Side-chain changes in a minibinder against a bacterial cupin

The starting design was a helical minibinder of 63 residues, modeled against a bacterial protein of the cupin family. All structures and outcomes here were computed rather than measured, so every effect on binding is a prediction.

Target sequence: MSVEHFTSDDASTWFQRLDQQIFLADVLAQDSGASISVGFARYGKGEKNPWKMTYDEALVITSGVFTVEGPSGSVTARAGEVIYLRSGAEVVYVADEDTELVYVTYPHWLAATESSAEAHRLHDFHEA

Starting binder: MLTKEERQFVGQVMFFATMGGISSVENFLKKNKKLKELEKDFEEIKSKGGKAFLKFLKEKYLN

Predicted starting complex, target first:
């Protein structure tokens, strides 16, 4: 189908980082044939996730307050605002409040991470 | 019965199966030899595709 619609309810399974209140689920994954990955994430207030970008990412904040700390400083976004992360950046995702967001990546974030020096980071995720 | 460590490992395999598909599971299992029965099961079922493997995981390992 050439035009598709997704909500967070389309995610049948959510994945948790370690024992944190950090959850994510792709709704448009790398096996879809699309050029990008799209998913939903939920962070509990105060949660932090250190990451190193091997792909580009747009974060669309749908509720809460979310900060990305990066090499050029920190940026903070609220509902309706977007944070863009470039490949190569070493960052920390920070939820200043309970947050919901959409993430969009190019290329597919899982394949890009798997084929990089950062592949070990994927081992932090498990079925919630 | 699975140990706590083995059940956590199955949860990680579930992540790769769901988010990355069969090729991601194969890559993960080649590098992480924690549950031989699961490795054997994967080799037997992988030709049936990611959705079949996910259903299998839930039925055998996550009941």
């Amino acid at each position: 189908m050439s035009v598709e619609h997704f909500t967070s309810d389309d995610a049948s399974t959510w994945f948790q980082r370690l024992d944190q209140q950090i959850f994510l689920a792709d709704v448009l994954a790398q096996d879809s044939g699309a050029s990008i990955s799209v998913g939903f994430a939920r962070y509990g207030k105060g949660e932090k996730n250190p990451w190193k970008m091997t792909y580009d990412e747009a974060l669309v904040i749908t509720s809460g307050v979310f900060t990305v700390e990066g090499p050029s400083g920190s940026v903070t976004a609220r509902a309706g605002e977007v944070i863009y992360l470039r490949s190569g950046a070493e960052v920390v995702y920070v939820a200043d409040e309970d947050t919901e967001l959409v993430y969009v990546t190019y290329p597919h974030w899982l394949a890009a991470t798997e084929s990089s020096a950062e592949a070990h980071r994927l081992h932090d995720f498990h079925e919630a | 019965m699975l140990t706590k460590e083995e059940r956590q490992f199955v949860g990680q395999v579930m992540f790769f199966a769901t988010m990355g598909g069969i090729s991601s599971v194969e890559n993960f299992l080649k590098k992480n030899k924690k549950l031989k029965e699961l490795e054997k099961d994967f080799e037997e079922i992988k030709s049936k595709g990611g959705k079949a493997f996910l259903k299998f995981l839930k039925e055998k390992y996550l009941n």

The binder met the target mainly through helix 1. Binder Phe15 sat among target Phe15, Trp109, Leu110, Leu122 and Phe125 (both chains have a phenylalanine at position 15). Binder Met19 shared part of that hydrophobic patch, binder Met14 and Thr18 leaned on target Phe15, and binder Phe16 lay against target Leu122 and His123.

Around this packing, binder Gly11, Gln12 and Gly20 made hydrogen bonds to target Glu127, His123 and Gln30, respectively. From helix 2, binder Ser24 hydrogen-bonded to target Glu114, and binder Phe28 touched target His123.

Each mutant was made from the best design so far, called the template, and compared with it. The starting design was the first template.

1. M14H lowered predicted affinity. In helix 1, the methionine had packed against target Phe15 and Glu127. Histidine kept those contacts, reached target Thr13 and hydrogen-bonded to Glu127, but the backbone hydrogen bond between binder Gly11 and target Glu127 disappeared. Accommodating the rigid ring may have cost more than its new contacts returned, and the change was dropped.

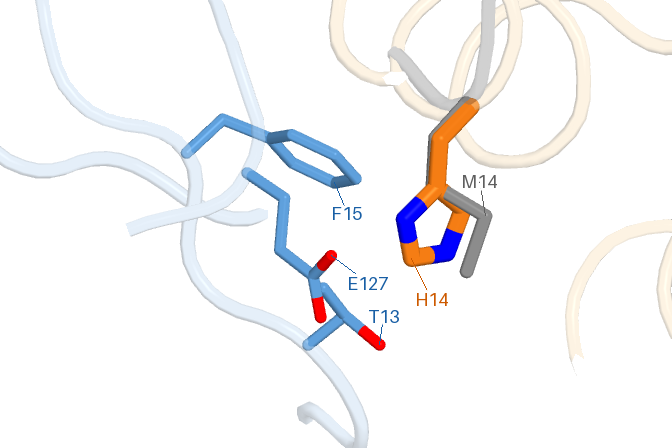
M14H beside target Thr13, Phe15 and Glu127, with the old side chain in gray, the new one in orange and target residues in blue. Only one of the repeated predictions is pictured each time, with dashes for its possible hydrogen bonds; the text follows the consensus of the predictions, so the two can differ.

2. Q12L was predicted to be strongly deleterious. Binder Gln12, in helix 1, had made a hydrogen bond to the backbone of target His123, which a leucine side chain cannot do. The mutant could not be placed reliably on the target, so the loss of that bond is only a likely explanation.

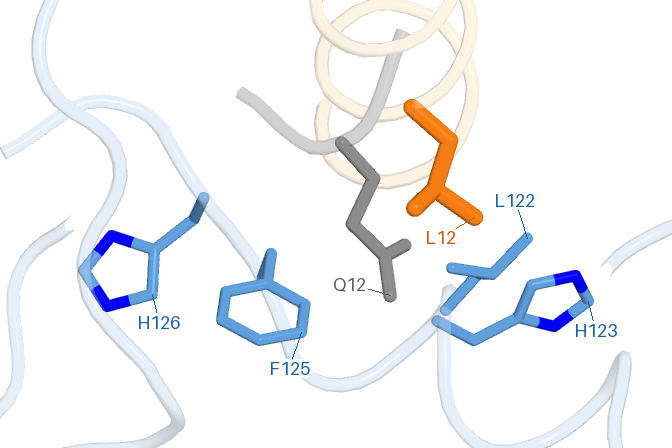
Q12L with target Leu122, His123, Phe125 and His126.

3. With F16A, predicted affinity fell sharply. The binder's phenyl ring had covered target Leu122 and His123, and alanine offers only a methyl group in its place. No dependable model of the complex emerged, but removing so much nonpolar surface probably left this side of helix 1 poorly packed.

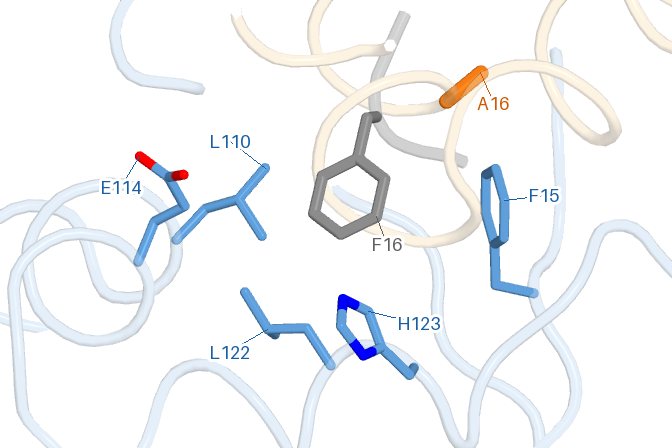
F16A among target Phe15, Leu110, Glu114, Leu122 and His123.

4. F16V greatly reduced predicted binding, and the mutant's position on the target was uncertain. Valine is hydrophobic, but it may be too short to span target Leu122 and His123 as the ring had. It also branches at the beta carbon, a shape that generally suits helices poorly.

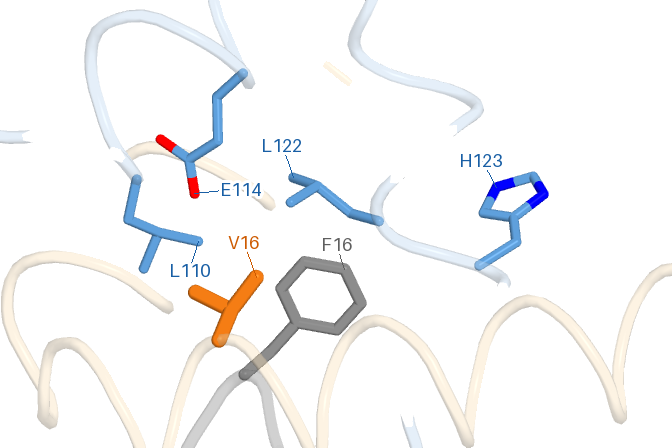
F16V near target Leu110, Glu114, Leu122 and His123.

5. F28L was predicted to destabilize the complex severely. From helix 2, binder Phe28 had rested against target His123. Leucine preserves the nonpolar character but lacks a flat aromatic face, which may matter beside a histidine. Its own contacts could not be established with confidence.

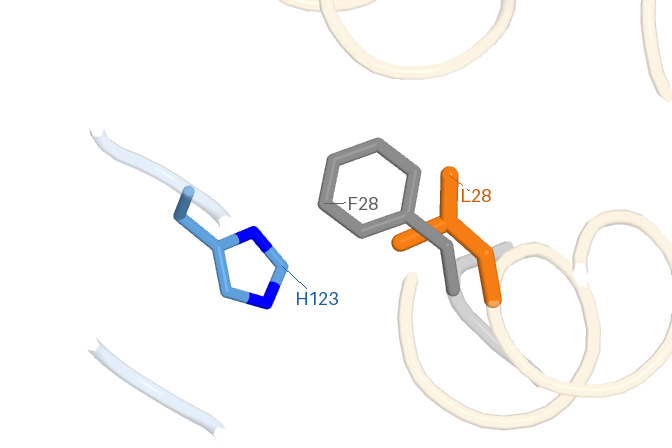
F28L next to target His123.

6. Predicted affinity decreased with F16Y, though less than with alanine or valine at this position. Tyrosine still packed against target Leu122, while a hydrogen bond replaced the packing on target His123. The series suggests that a large ring matters at binder position 16 and that a nonpolar tip suits it best, perhaps because a hydroxyl must shed water to enter the interface. The template kept Phe16.

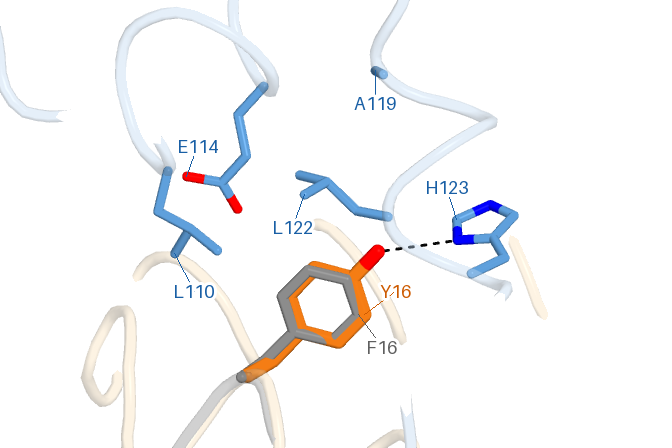
F16Y with target Leu110, Glu114, Ala119, Leu122 and His123.

7. F28Y brought a large fall in predicted affinity. The original ring had contacted target His123, whereas the tyrosine mutant gave no trustworthy binding arrangement. Its added hydroxyl may have been crowded or left without a partner. Taken with F28L, this suggests that neither hydrophobicity nor aromaticity alone was enough at binder position 28.

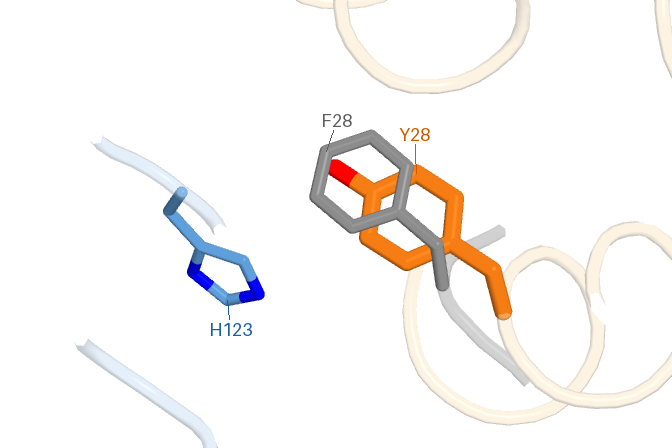
F28Y alongside target His123.

8. For F15M, predicted binding was much reduced. Binder Phe15 had occupied the middle of the hydrophobic patch, touching target Phe15, Trp109, Leu110, Leu122 and Phe125. A slender, flexible methionine probably could not fill that space as a broad ring did, although the modeled complex was too uncertain to show this.

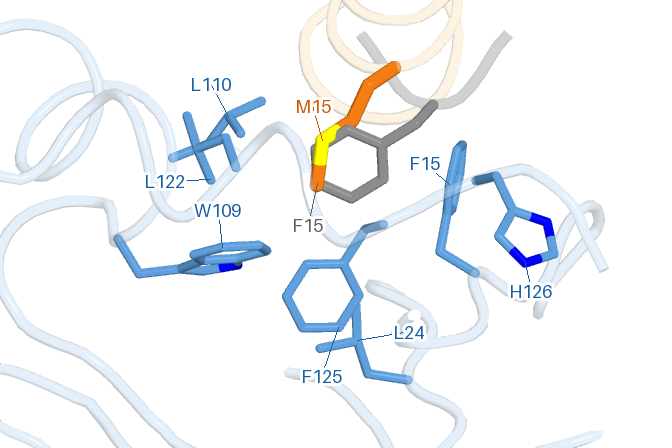
F15M among target Phe15, Trp109, Leu110, Leu122 and Phe125.

9. M19A was predicted to be highly deleterious. Near the end of helix 1, the methionine had stretched across target Phe15, Ala25, Asp26, Trp109 and Leu110. Alanine favors helices but has little reach, so lost packing is the likelier cause. The mutant had no well-defined placement to inspect.

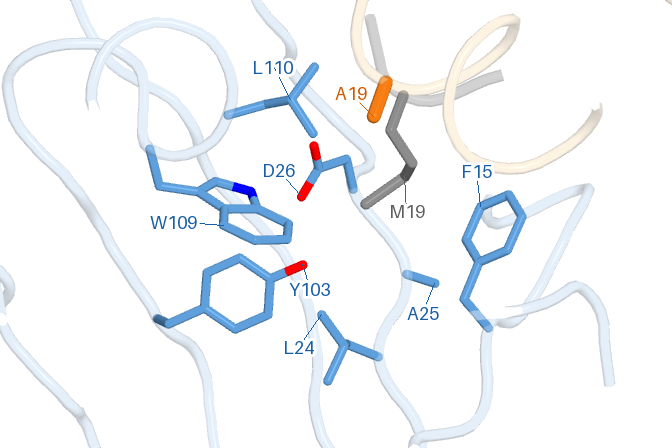
M19A with target Phe15, Ala25, Asp26, Trp109 and Leu110.

10. G11N decreased predicted affinity steeply and left the binding geometry unresolved. Binder Gly11 had joined helix 1 to target Glu127 through a hydrogen bond between their backbones. Having no side chain, glycine lets two chains approach closely, and asparagine may have obstructed that approach.

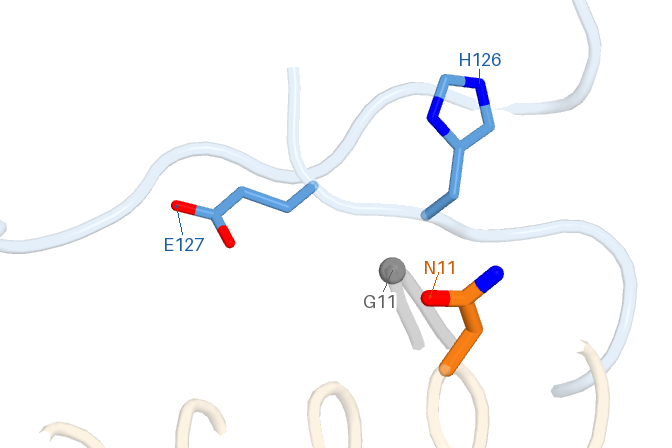
G11N beside target His126 and Glu127.

11. Together, M14A and F28L were predicted to destabilize the complex greatly. Binder Met14 had touched target Phe15 and Glu127, and binder Phe28 had touched target His123; the new contacts could not be assigned reliably. Because F28L alone had already caused a large predicted loss, this mutant says little about alanine at position 14. The starting design remained the template.

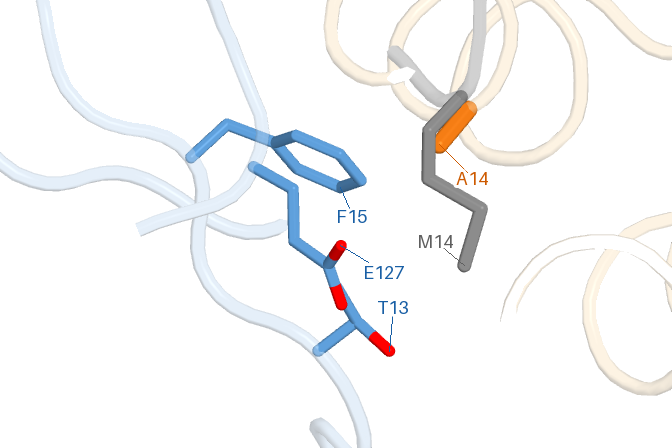
The M14A change with target Thr13, Phe15 and Glu127.

12. With G50K, predicted affinity rose. The glycine, in binder helix 4, had made no consistent contact with the target, whereas lysine formed a salt bridge with Asp31 in a target loop. Its long, positively charged side chain probably helped by reaching an acidic partner while leaving the central packing intact. This mutant became the template.

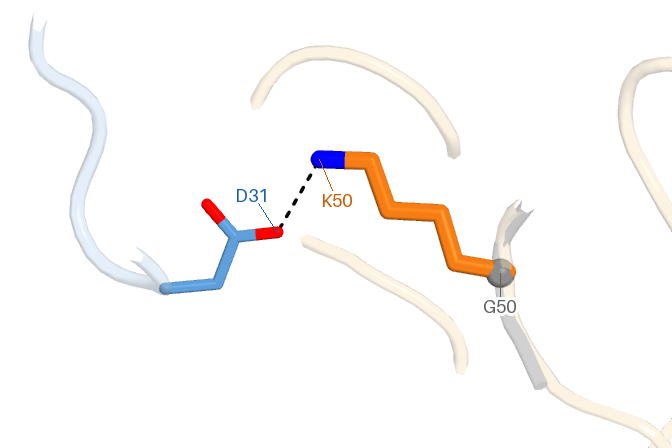
G50K and target Asp31.

13. G20N reduced predicted binding drastically. At the end of helix 1, the backbone of binder Gly20 had hydrogen-bonded to target Gln30. Glycine suits tight spaces and the unusual backbone angles at helix ends, so asparagine may have crowded the target or disturbed the turn. Without a reliable structure, these explanations could not be separated, and Gly20 stayed.

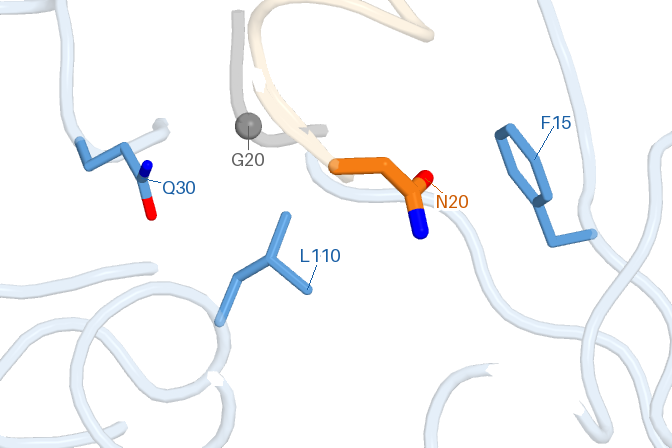
G20N near target Phe15, Gln30 and Leu110.

14. M14S was predicted to be beneficial. Serine gave up the methionine's contact with target Phe15, but stayed against target Glu127 and added a hydrogen bond to it. Histidine had also bonded to Glu127, at the expense of the backbone bond from binder Gly11. Serine's small size may have allowed both bonds to coexist. The template now carried M14S and G50K.

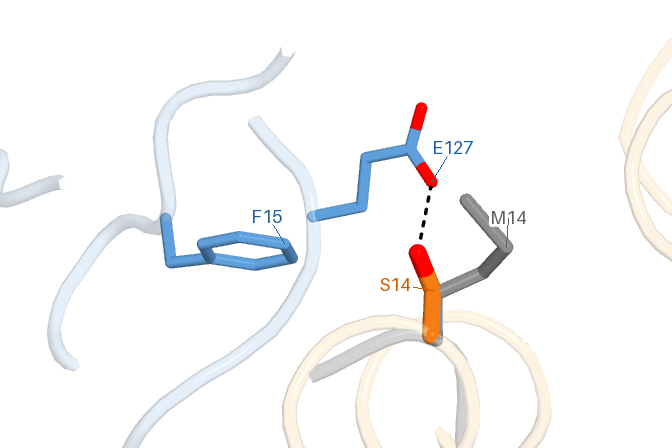
M14S with target Phe15 and Glu127.

15. Predicted affinity fell a long way with F15L. Leucine still touched target Phe15, Leu110 and Leu122, but missed Trp109 and Phe125. The hydrogen bonds from binder Gly11 and Gln12 were also lost, as was the packing of binder Ser14 on target Glu127. New contacts, from binder Gln12 to target His123 and from binder Phe16 to target Leu110 and Glu114, did not compensate. The smaller side chain seems to have altered how the whole helix sat, and the change was not kept.

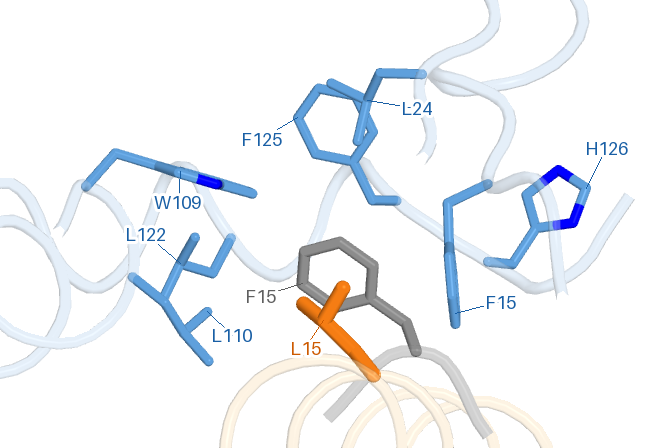
F15L among target Phe15, Trp109, Leu110, Leu122 and Phe125.

16. S14Y was predicted to be severely deleterious. Tyrosine packed against target Thr13, Phe15 and Glu127, and binder Met19 picked up a contact with target Leu110 relative to the template, but serine's hydrogen bond to Glu127 was gone. As with histidine, a ring here touched more of the target yet fared worse, suggesting that a compact polar group fits better. Ser14 was retained.

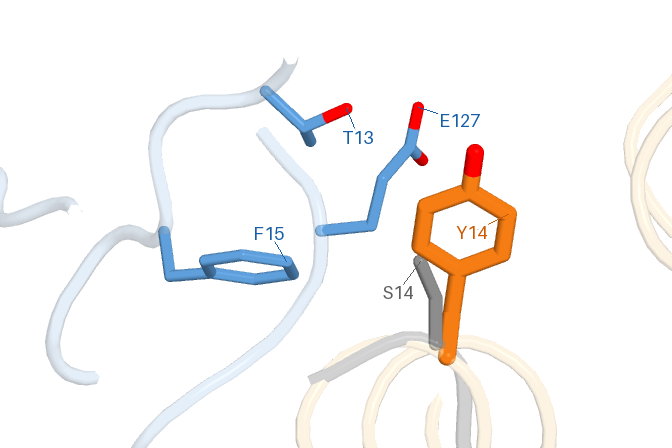
S14Y beside target Thr13, Phe15 and Glu127.

17. T18R decreased predicted affinity. In helix 1, arginine preserved the threonine's packing on target Phe15 and added hydrogen bonds to target Ser12 and Thr13, so the contacts do not explain the result. One possibility is that immobilizing and partly desolvating a long, charged side chain cost more than those bonds supplied. The template kept Thr18.

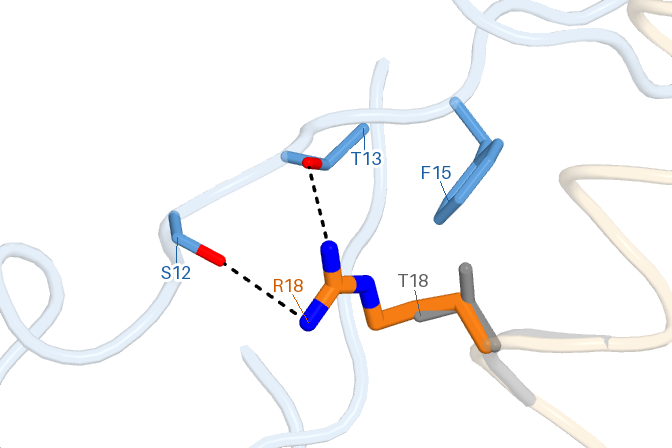
T18R with target Ser12, Thr13 and Phe15.

18. Q8L and I22M, made together, improved predicted binding. In helix 1, binder Gln8 had only grazed target His126, whereas leucine packed against it. Binder position 22, in helix 2, had no persistent target contact as either isoleucine or methionine. Nonpolar packing on the histidine is a plausible reason for the gain, but neither change was tested alone, so neither can take the credit. Both were carried forward.

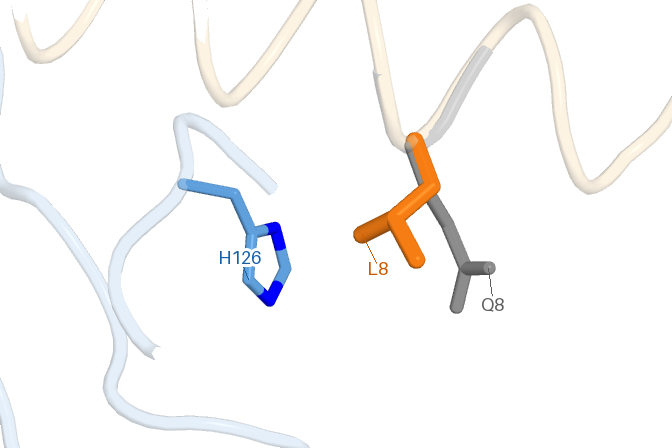
The Q8L change next to target His126.

The best design overall combined Q8L, M14S, I22M and G50K, and its predicted binding was greatly improved over that of the starting design.

Final binder: MLTKEERLFVGQVSFFATMGGMSSVENFLKKNKKLKELEKDFEEIKSKGKKAFLKFLKEKYLN

Its interface was modeled with confidence. The binder's aromatic contacts and original hydrogen bonds were preserved, while binder Met19 covered a narrower area consisting of target Phe15, Ala25 and Asp26. Binder Lys58, an unchanged residue in helix 4, formed a salt bridge with target Glu127.

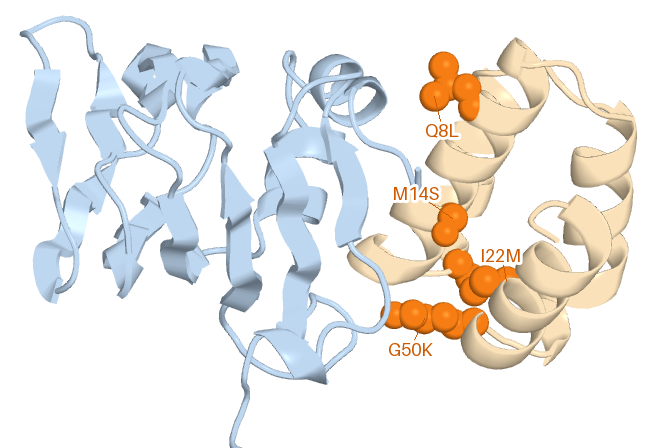
The whole final complex, with the target in pale blue, the binder in pale orange and the side chains that differ from the start as orange spheres.

For this target, the predictions favor a center of large, closely fitted nonpolar side chains. That means phenylalanine at binder position 15 for the patch around target Trp109 and Phe125, phenylalanine at 16 against target Leu122 and His123, phenylalanine at 28 beside that same histidine, and a long side chain such as methionine at 19.

Around the center, they favor glycine at binder positions 11 and 20, where the backbone itself bonds to the target, glutamine at 12 for the backbone of target His123, and a small hydrogen-bond donor such as serine at 14 for target Glu127. Threonine was preferred to arginine at binder position 18. Farther out, they favor lysine at binder position 50 opposite target Asp31, and binder Leu8 with Met22 as a pair. Binder Ser24 and Lys58 also met acidic target residues, though their contributions were not tested.

The predictions argue against shrinking the central side chains, adding a hydroxyl to binder Phe16 or Phe28, making position 12 nonpolar, crowding the two contacting glycine positions, or placing a ring at 14. Extra contacts alone did not ensure higher predicted affinity, and the favored design made its additions with the aromatic core and backbone hydrogen bonds still in place.